# Reading a Minibinder Interface on a LysR Substrate-Binding Domain

A tryptophan just beyond an exposed strand marks this site on a LysR substrate-binding domain-containing protein from Pseudomonadota. Every structure and binding outcome here is computed; none is measured.

Target sequence: MPEVFMSKHPRAALFEDMLVCVGCGTNKQLSEPLTFERYMSMGHVVLKFRHTRQPTMEEWYLLEHGFERRVEVVVQGFSLIAPFLSGTNRIGTMPLRLAQHFAKTTPLRIVQLPPPLPPPAFTEAVQWPELHNTDPASMWMREMMLQEASRLAPLPEIIERLGHADPTLRLLVPTATSISRAKSRKMLSPT

Starting minibinder, 65 residues: MDVRVLIFWLSTEFDGDEEVRAAIIVTLTPDGISITYRSEDDDEDAQVSEAFLEILADRIRERFR

Co-folded model of the target and the binder:
């Protein structure tokens, strides 16, 4: 049991993140907290992976509950979302840390995913080959990764700062509701 | 010139599940460090971490040049 649970690759957690909605900085439909009804009524820029059978976390929730967004643009990369938001009332969904990164160079408005959508926070981790577990170069590089990850602002601090700049963002704290169970994933990845 | 190539994987953990998203390839040379990434199993997951990989690479490069 433990060996199957831990996988064959050693690993370390890097940071936590969460999904948010983004739109053009001038999108007036994002000037107040987003309701699920408004979220569903808006046009969406949606990320689709090359294998269209693996939905994003928010898409998984929507499919599981029989909801369908109005998809106006499909892109294959998070970096392509913002160009198709510009000058429009479309919205997209992406990780909060990535939205902050893009907001440095593009006027973006970042808002909470409306209830009941937000999944819990998720963790990004790094793994390495077990044969290199005590390799000095591998140990040094992953310690560098861990050090740089530890210098990222923790998620609660980001949420607090965004809430001060835009009060509509102060409720970004995820609920304790789990939306990703093994049974749900089997239903979404047949054949 | 001695060159080392290290391979790491970036994974996302959610609700006890874990999915490997990308391979991170680090090349160590006497002149510096190169960090690139590639979606190992498919391209759909590499982009979840793109901003972090860019930030991480920039910070590491600053430490060495």
């Amino acid at each position: 049991m433990p060996e199957v649970f831990m996988s064959k690759h050693p690993r370390a957690a890097l940071f936590e993140d969460m999904l948010v909605c983004v739109g053009c900085g001038t999108n007036k439909q994002l000037s107040e907290p987003l309701t699920f009804e408004r979220y569903m009524s808006m046009g969406h820029v949606v990320l689709k992976f090359r294998h269209t059978r693996q939905p994003t976390m928010e898409e998984w929730y929507l499919l599981e509950h029989g909801f369908e967004r109005r998809v106006e643009v499909v892109v294959q990369g998070f970096s392509l979302i913002a160009p198709f938001l510009s000058g429009t009332n479309r919205i997209g969904t992406m990780p909060l840390r990535l939205a902050q990164h893009f907001a440095k160079t593009t006027p973006l408005r970042i808002v909470q995913l409306p209830p009941p959508l937000p999944p819990p926070a998720f963790t990004e981790a790094v793994q390495w080959p077990e044969l290199h577990n005590t390799d000095p170069a591998s140990m040094w590089m992953r310690e560098m990764m861990l050090q740089e990850a530890s210098r990222l602002a923790p998620l609660p601090e980001i949420i607090e700062r965004l809430g001060h700049a835009d009060p509509t963002l102060r409720l970004l704290v995820p609920t304790a509701t789990s939306i990703s169970r093994a049974k749900s994933r089997k239903m979404l990845s047949p054949t | 010139m001695d060159v080392r190539v290290l391979i790491f994987w970036l994974s996302t953990e959610f609700d006890g599940d874990e999915e490997v998203r990308a391979a991170i390839i680090v090349t160590l040379t006497p002149d510096g460090i190169s960090i690139t990434y590639r979606s190992e199993d498919d391209d759909e997951d590499a982009q979840v971490s793109e901003a972090f990989l860019e930030i991480l690479a920039d910070r590491i490069r600053e430490r060495f040049r």

The binder's first strand pairs with the target strand leading to Trp128, while its helix lies near target Met145 and Glu148. Each step makes substitutions in the parent, the best binder so far, and is compared with it.

## Step 1

Q: If we make S11L and V48I, do we lose predicted affinity?

A: Yes, it falls. On the first strand, Leu11 keeps the backbone pairing with target Ala125 and packs against Arg11 and Gln127, but cannot replace serine's hydrogen bond to Gln127. Binder Glu18 loses its bond there too, so Gln127 may be left short of polar partners. Helix position 48 makes only glancing contact either way. The parent stays.

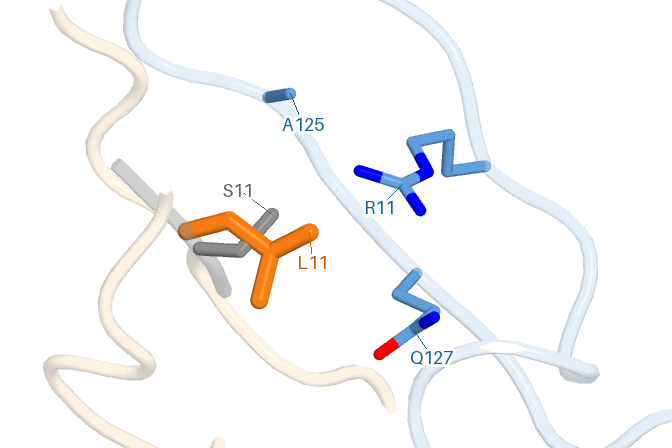
S11L beside target Arg11, Ala125 and Gln127, with the old side chain gray, the new one orange and target residues blue. Dashes in these pictures mark polar contacts in a single prediction; the discussion ignores those that don't recur across predictions.

## Step 2

Q: How does predicted affinity change with T12V, D17R, D42E and I55D?

A: It rises. Val12 gives up threonine's hydrogen bond to target Glu124 but still packs on Phe122, and Arg17, on the second strand, reaches target Met187. Loop Glu42 and helix Asp55 merely brush the target. The binder shifts, bringing its Val48 against target Phe15 and Arg97 and letting its Ser49 bond to Glu124. This reseating may explain the gain. All four substitutions carry forward.

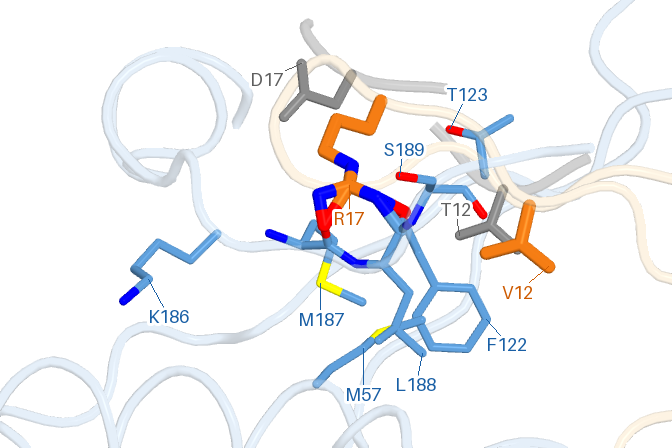
T12V and D17R near target Phe122, Thr123 and Met187.

## Step 3

Q: Would a variant with V12A and E18R be expected to outbind the parent?

A: Probably not; it would fall short. Binder Glu18 forms a salt bridge with target Arg11 and hydrogen bonds to Ser7 and Gln127. Arginine loses these and puts positive charge beside positive charge, a plausible cause. Ala12 still meets target Phe122, though with less side chain to bury.

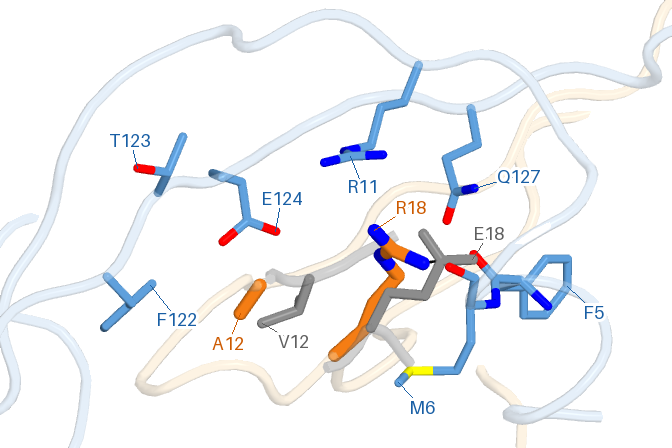
E18R and V12A near target Arg11, Phe122 and Gln127.

## Step 4

Q: Would F8Y, E13V, R17M and E40K likely weaken the binder's hold?

A: Yes, severely, in the prediction. No reliable bound arrangement emerges, so the new contacts are unknown. In the parent, Phe8 nestles among target Val126, Trp128, Met141, Arg142 and Met145, where an added hydroxyl may fit badly. Valine also cannot reproduce binder Glu13's salt bridge to target Arg11. The blame cannot be assigned to one substitution.

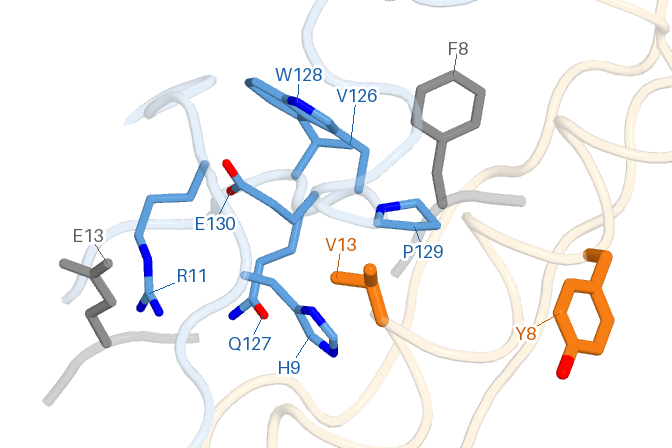
F8Y and E13V, laid onto the parent's pose, near target Arg11, Val126 and Trp128.

## Step 5

Q: If we make S11L and D15G, is affinity predicted to drop?

A: Yes, it drops. Binder positions 11 and 18 again lose their hydrogen bonds to target Gln127, and the binder shifts. Gly15 loses aspartate's faint contacts and may make its loop more flexible. Either substitution could contribute.

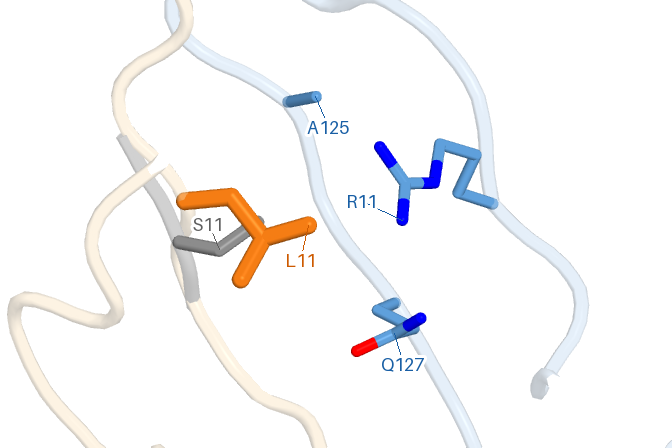
S11L beside target Arg11, Ala125 and Gln127.

## Step 6

Q: What happens to predicted affinity with R17G and D43N?

A: It holds about steady. Gly17 gives up the packing on target Met187, and loop residue Asn43 leaves target Phe49 to graze Gln76. Neither old contact appears essential. A tie leaves the parent in place.

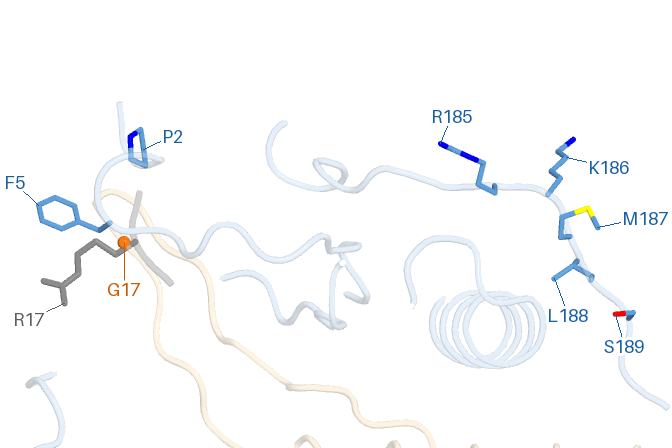
R17G near target Phe5 and Met187.

## Step 7

Q: Would a variant with L10F, F14M, L28R and E44L beat the parent in predicted binding?

A: Probably not; they would be even. On the first strand, Phe10 gains packing on target Leu14, Val126 and Met145, while Met14 keeps target Met57 and Phe122 and adds Tyr61. Arg28 and Leu44 contribute little contact. The binder shifts, and its Phe52 leaves target Phe15, so gains and losses may cancel.

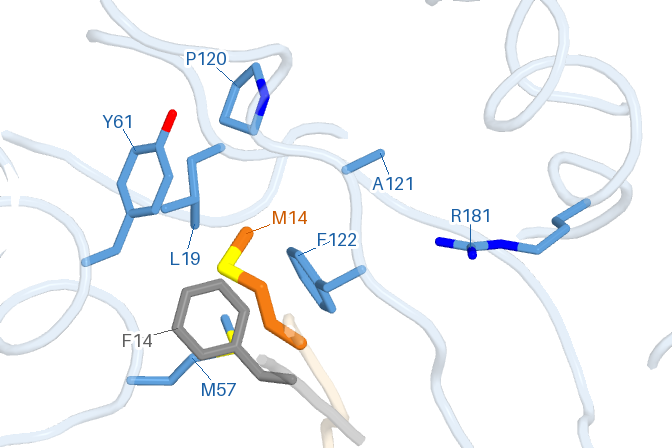
F14M among target Met57, Tyr61 and Phe122.

## Step 8

Q: Would E13L, E42D, E44D and F52Y likely compromise the hold on the target?

A: Yes, the predicted hold weakens. Leu13 keeps the backbone bond to target Thr123 but loses the Arg11 salt bridge. On the helix, Tyr52 bonds to the backbone of target Met145 yet loses phenylalanine's packing on Phe15, as does binder Val48. Loop Asp44 gains a bond to target Ser79, and Asp42 stays marginal. The new polar contacts seemingly fail to repay the losses.

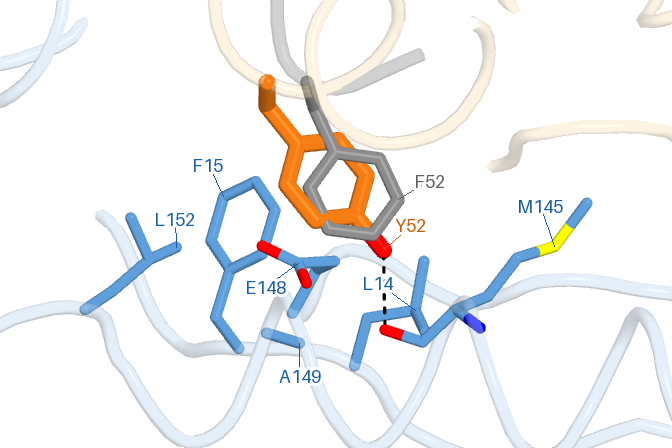
F52Y among target Phe15, Met145, Glu148 and Ala149.

## Step 9

Q: If we make E18N and F52D, do we lose predicted affinity?

A: Yes, it declines. Neutral Asn18 still bonds to target Gln127 but loses Ser7 and the Arg11 salt bridge. Asp52 abandons the patch formed by target Phe15, Met145, Glu148 and Ala149, and the binder shifts. A small acid is likely a poor match for this largely nonpolar patch with an acidic rim.

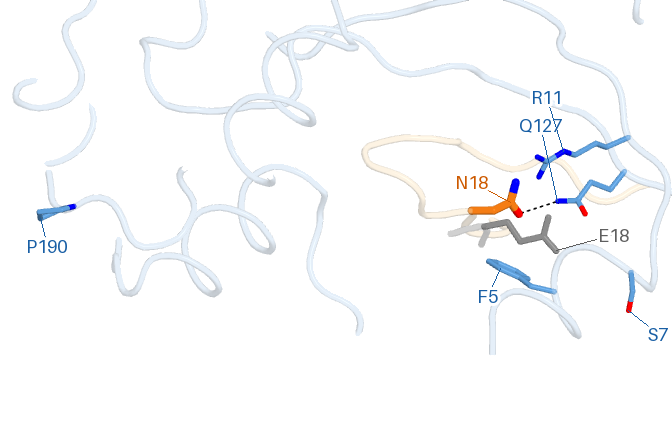
E18N near target Ser7, Arg11 and Gln127.

## Step 10

Q: Describe the change in predicted affinity resulting from V12I and E13W.

A: It falls. Ile12 packs on target Phe122 as valine does. Trp13 preserves the backbone bond to target Thr123 but gives up the Arg11 salt bridge, and its large ring finds no packing in return. Added bulk seems unhelpful here.

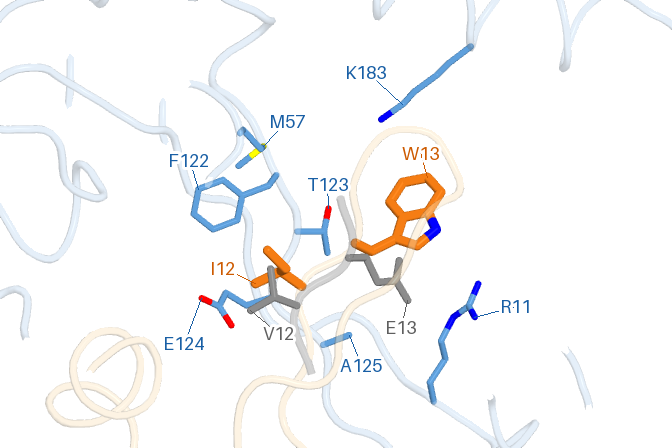
E13W and V12I near target Arg11, Phe122 and Thr123.

## Step 11

Q: If built, would a variant with L10R, R17Q, V20L and E40Y be expected to outbind the parent?

A: Probably not; it would trail. Binder Arg10 forms a salt bridge with target Glu124, but binder Ser49 loses its bond to that residue and Val48 leaves target Arg97. The new pairing may displace useful helix contacts. Gln17 loses target Met187, Leu20 only grazes Gln127, and Tyr40 finds no lasting partner.

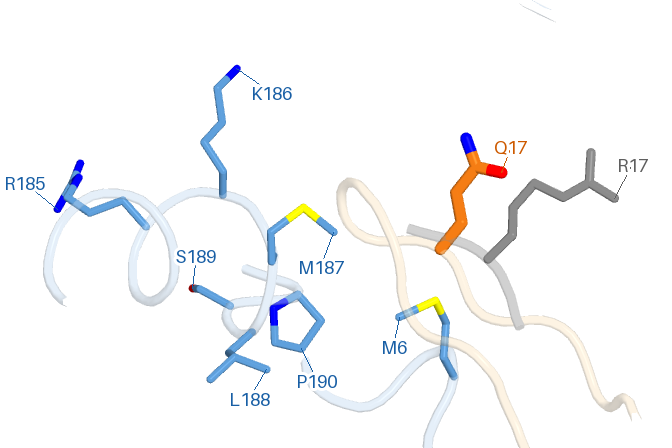
R17Q near target Met6 and Met187.

## Step 12

Q: Would E13T and A51V likely loosen the binder's grip?

A: Unlikely; the predicted grip tightens. Thr13 keeps the backbone bond to target Thr123 and forgoes the Arg11 salt bridge, which is therefore dispensable in this setting. On the helix, Val51 reaches target His101 where alanine does not, and the shifted binder sets its Phe52 against target Leu152. Threonine's liking for strands and the extra packing may both help. Both substitutions enter the parent.

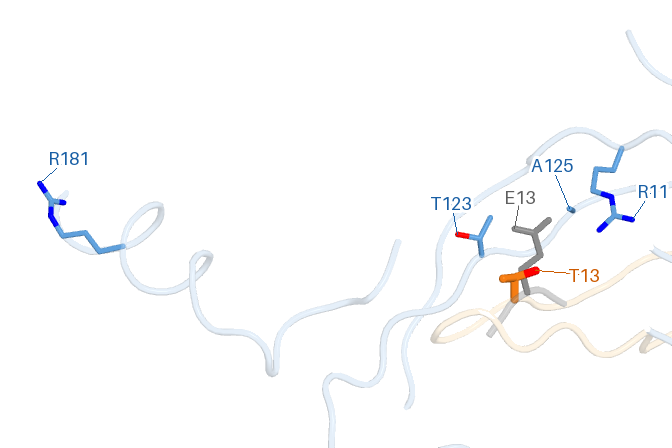
E13T beside target Arg11, Thr123 and Ala125.

## Step 13

Q: If we make T13N and R17E, does predicted affinity suffer?

A: No, it is roughly kept. Asn13, also small and polar, maintains the backbone bond to target Thr123. Binder Arg17 now only skims target Gln54 and Trp60, so reversing its charge probably costs little. The parent stays.

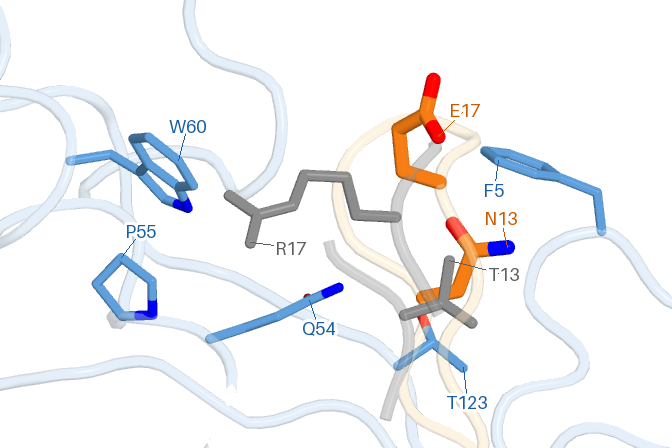
T13N and R17E near target Gln54, Trp60 and Thr123.

## Step 14

Q: How does predicted affinity respond to R4V and E40D?

A: It stays about level. Val4, early in the first strand, loses the salt bridge to target Asp135, and loop Asp40 loses a faint touch on His51. Binder Leu6 gains packing on target Met141, which may compensate, or the bridge may be worth little. Neither substitution is kept.

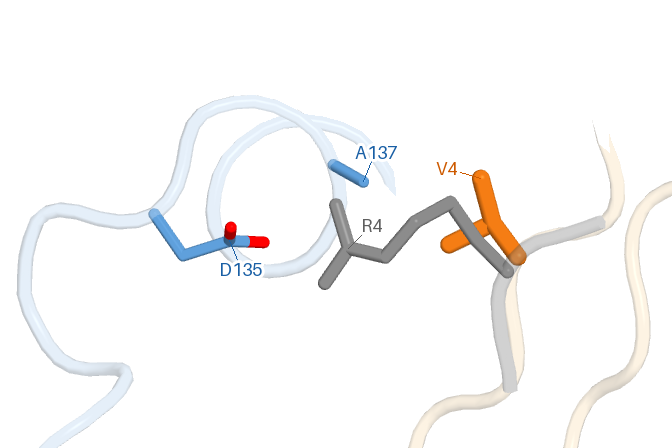
R4V beside target Asp135 and Ala137.

## Step 15

Q: Would a variant with L10I and V48I beat the parent in predicted binding?

A: Most likely, yes. Ile10 packs on target Val126 as leucine does. Ile48 retains target Phe15, Arg97 and Leu98, though not Pro95, and binder Leu28 takes over packing on target Trp140. These contacts do not clearly explain the gain. Position 48 is now seated against the target, unlike in step 1, so a larger side chain may fill the space better. Both substitutions carry forward.

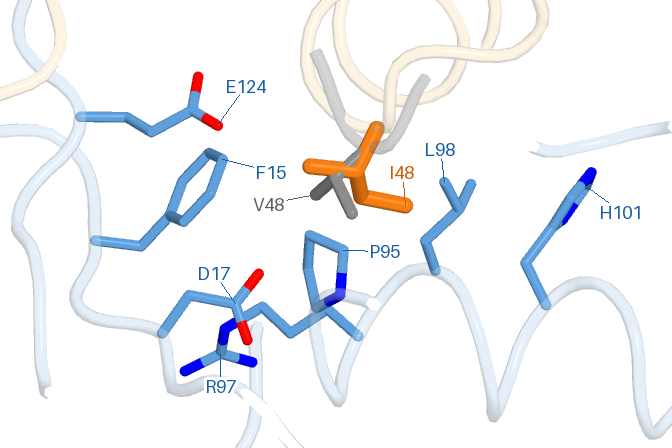
V48I among target Phe15, Arg97 and Leu98.

## Step 16

Q: Would F8H, T13L, D41S and L56A likely compromise the binder's hold?

A: Yes, the predicted hold weakens greatly. His8 gains a hydrogen bond to target Ser138 but loses packing on Arg142 and Met145. On the helix, Ala56 loses leucine's packing on target Met141, Met144, Met145 and Glu148. Leu13 adds packing along the target strand, while loop Ser41 leaves target Phe49. Uncovering the methionine-rich surface is a likely cause.

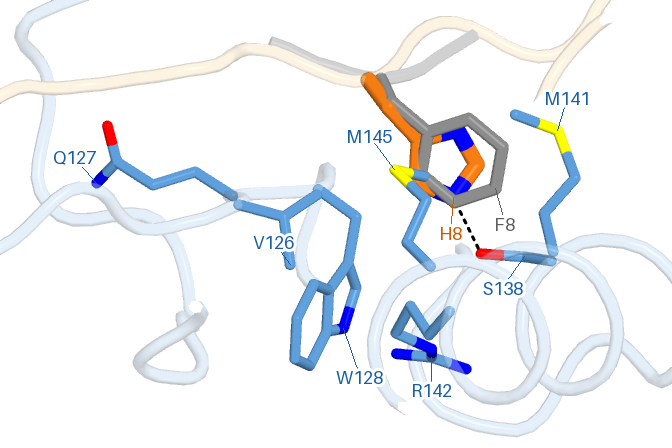
F8H among target Trp128, Ser138, Met141 and Met145.

## Step 17

Q: If we make I7Q and S11L, do we lose predicted affinity?

A: No, it is about the same. Gln7, like isoleucine, only brushes target Trp128 and Pro129. Leu11 again costs the hydrogen bonds to target Gln127, but binder Phe14 and Leu53 gain packing on target Pro119 and Met145, respectively. The price of losing those bonds seems to depend on context. The parent stays.

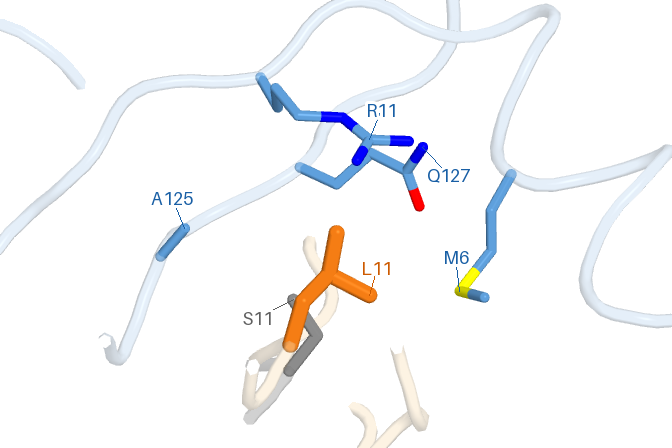
S11L near target Arg11, Ala125 and Gln127.

## What the target wants

The best design comes from step 15 and carries L10I, T12V, E13T, D17R, D42E, V48I, A51V and I55D. It is predicted to bind far better than the start, with a confidently modelled interface.

Final sequence: MDVRVLIFWISVTFDGREEVRAAIIVTLTPDGISITYRSEDEDEDAQISEVFLEDLADRIRERFR

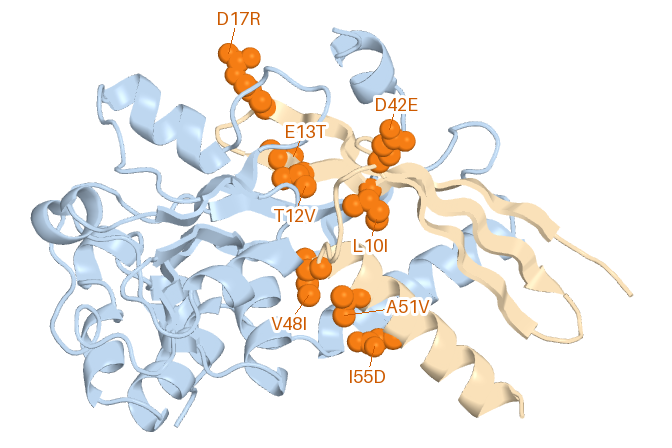
The final complex, target pale blue and binder pale orange, with side chains that differ from the start as orange spheres.

The predictions favor a binder strand whose positions 9, 11 and 13 pair with the backbone of target Gln127, Ala125 and Thr123. Along it, they favor phenylalanine at 8 beside target Trp128 and Met141, isoleucine at 10 against Val126, valine at 12 against Phe122, and a small polar residue at 13. Binder Glu18 suits target Arg11 and Gln127, while leucine never improves on binder Ser11.

On the helix, they favor nonpolar side chains: Ile48 and Phe52 around target Phe15, Val51 against His101, and Leu56 across the methionines. Binder positions 4 and 17 appear tolerant.

Because substitutions come in groups, the warnings remain inferences. The predictions disfavor polar groups at binder positions 8 and 52, positive charge at 10 or 18, hydrophobic side chains at 13, and shrinking Leu56.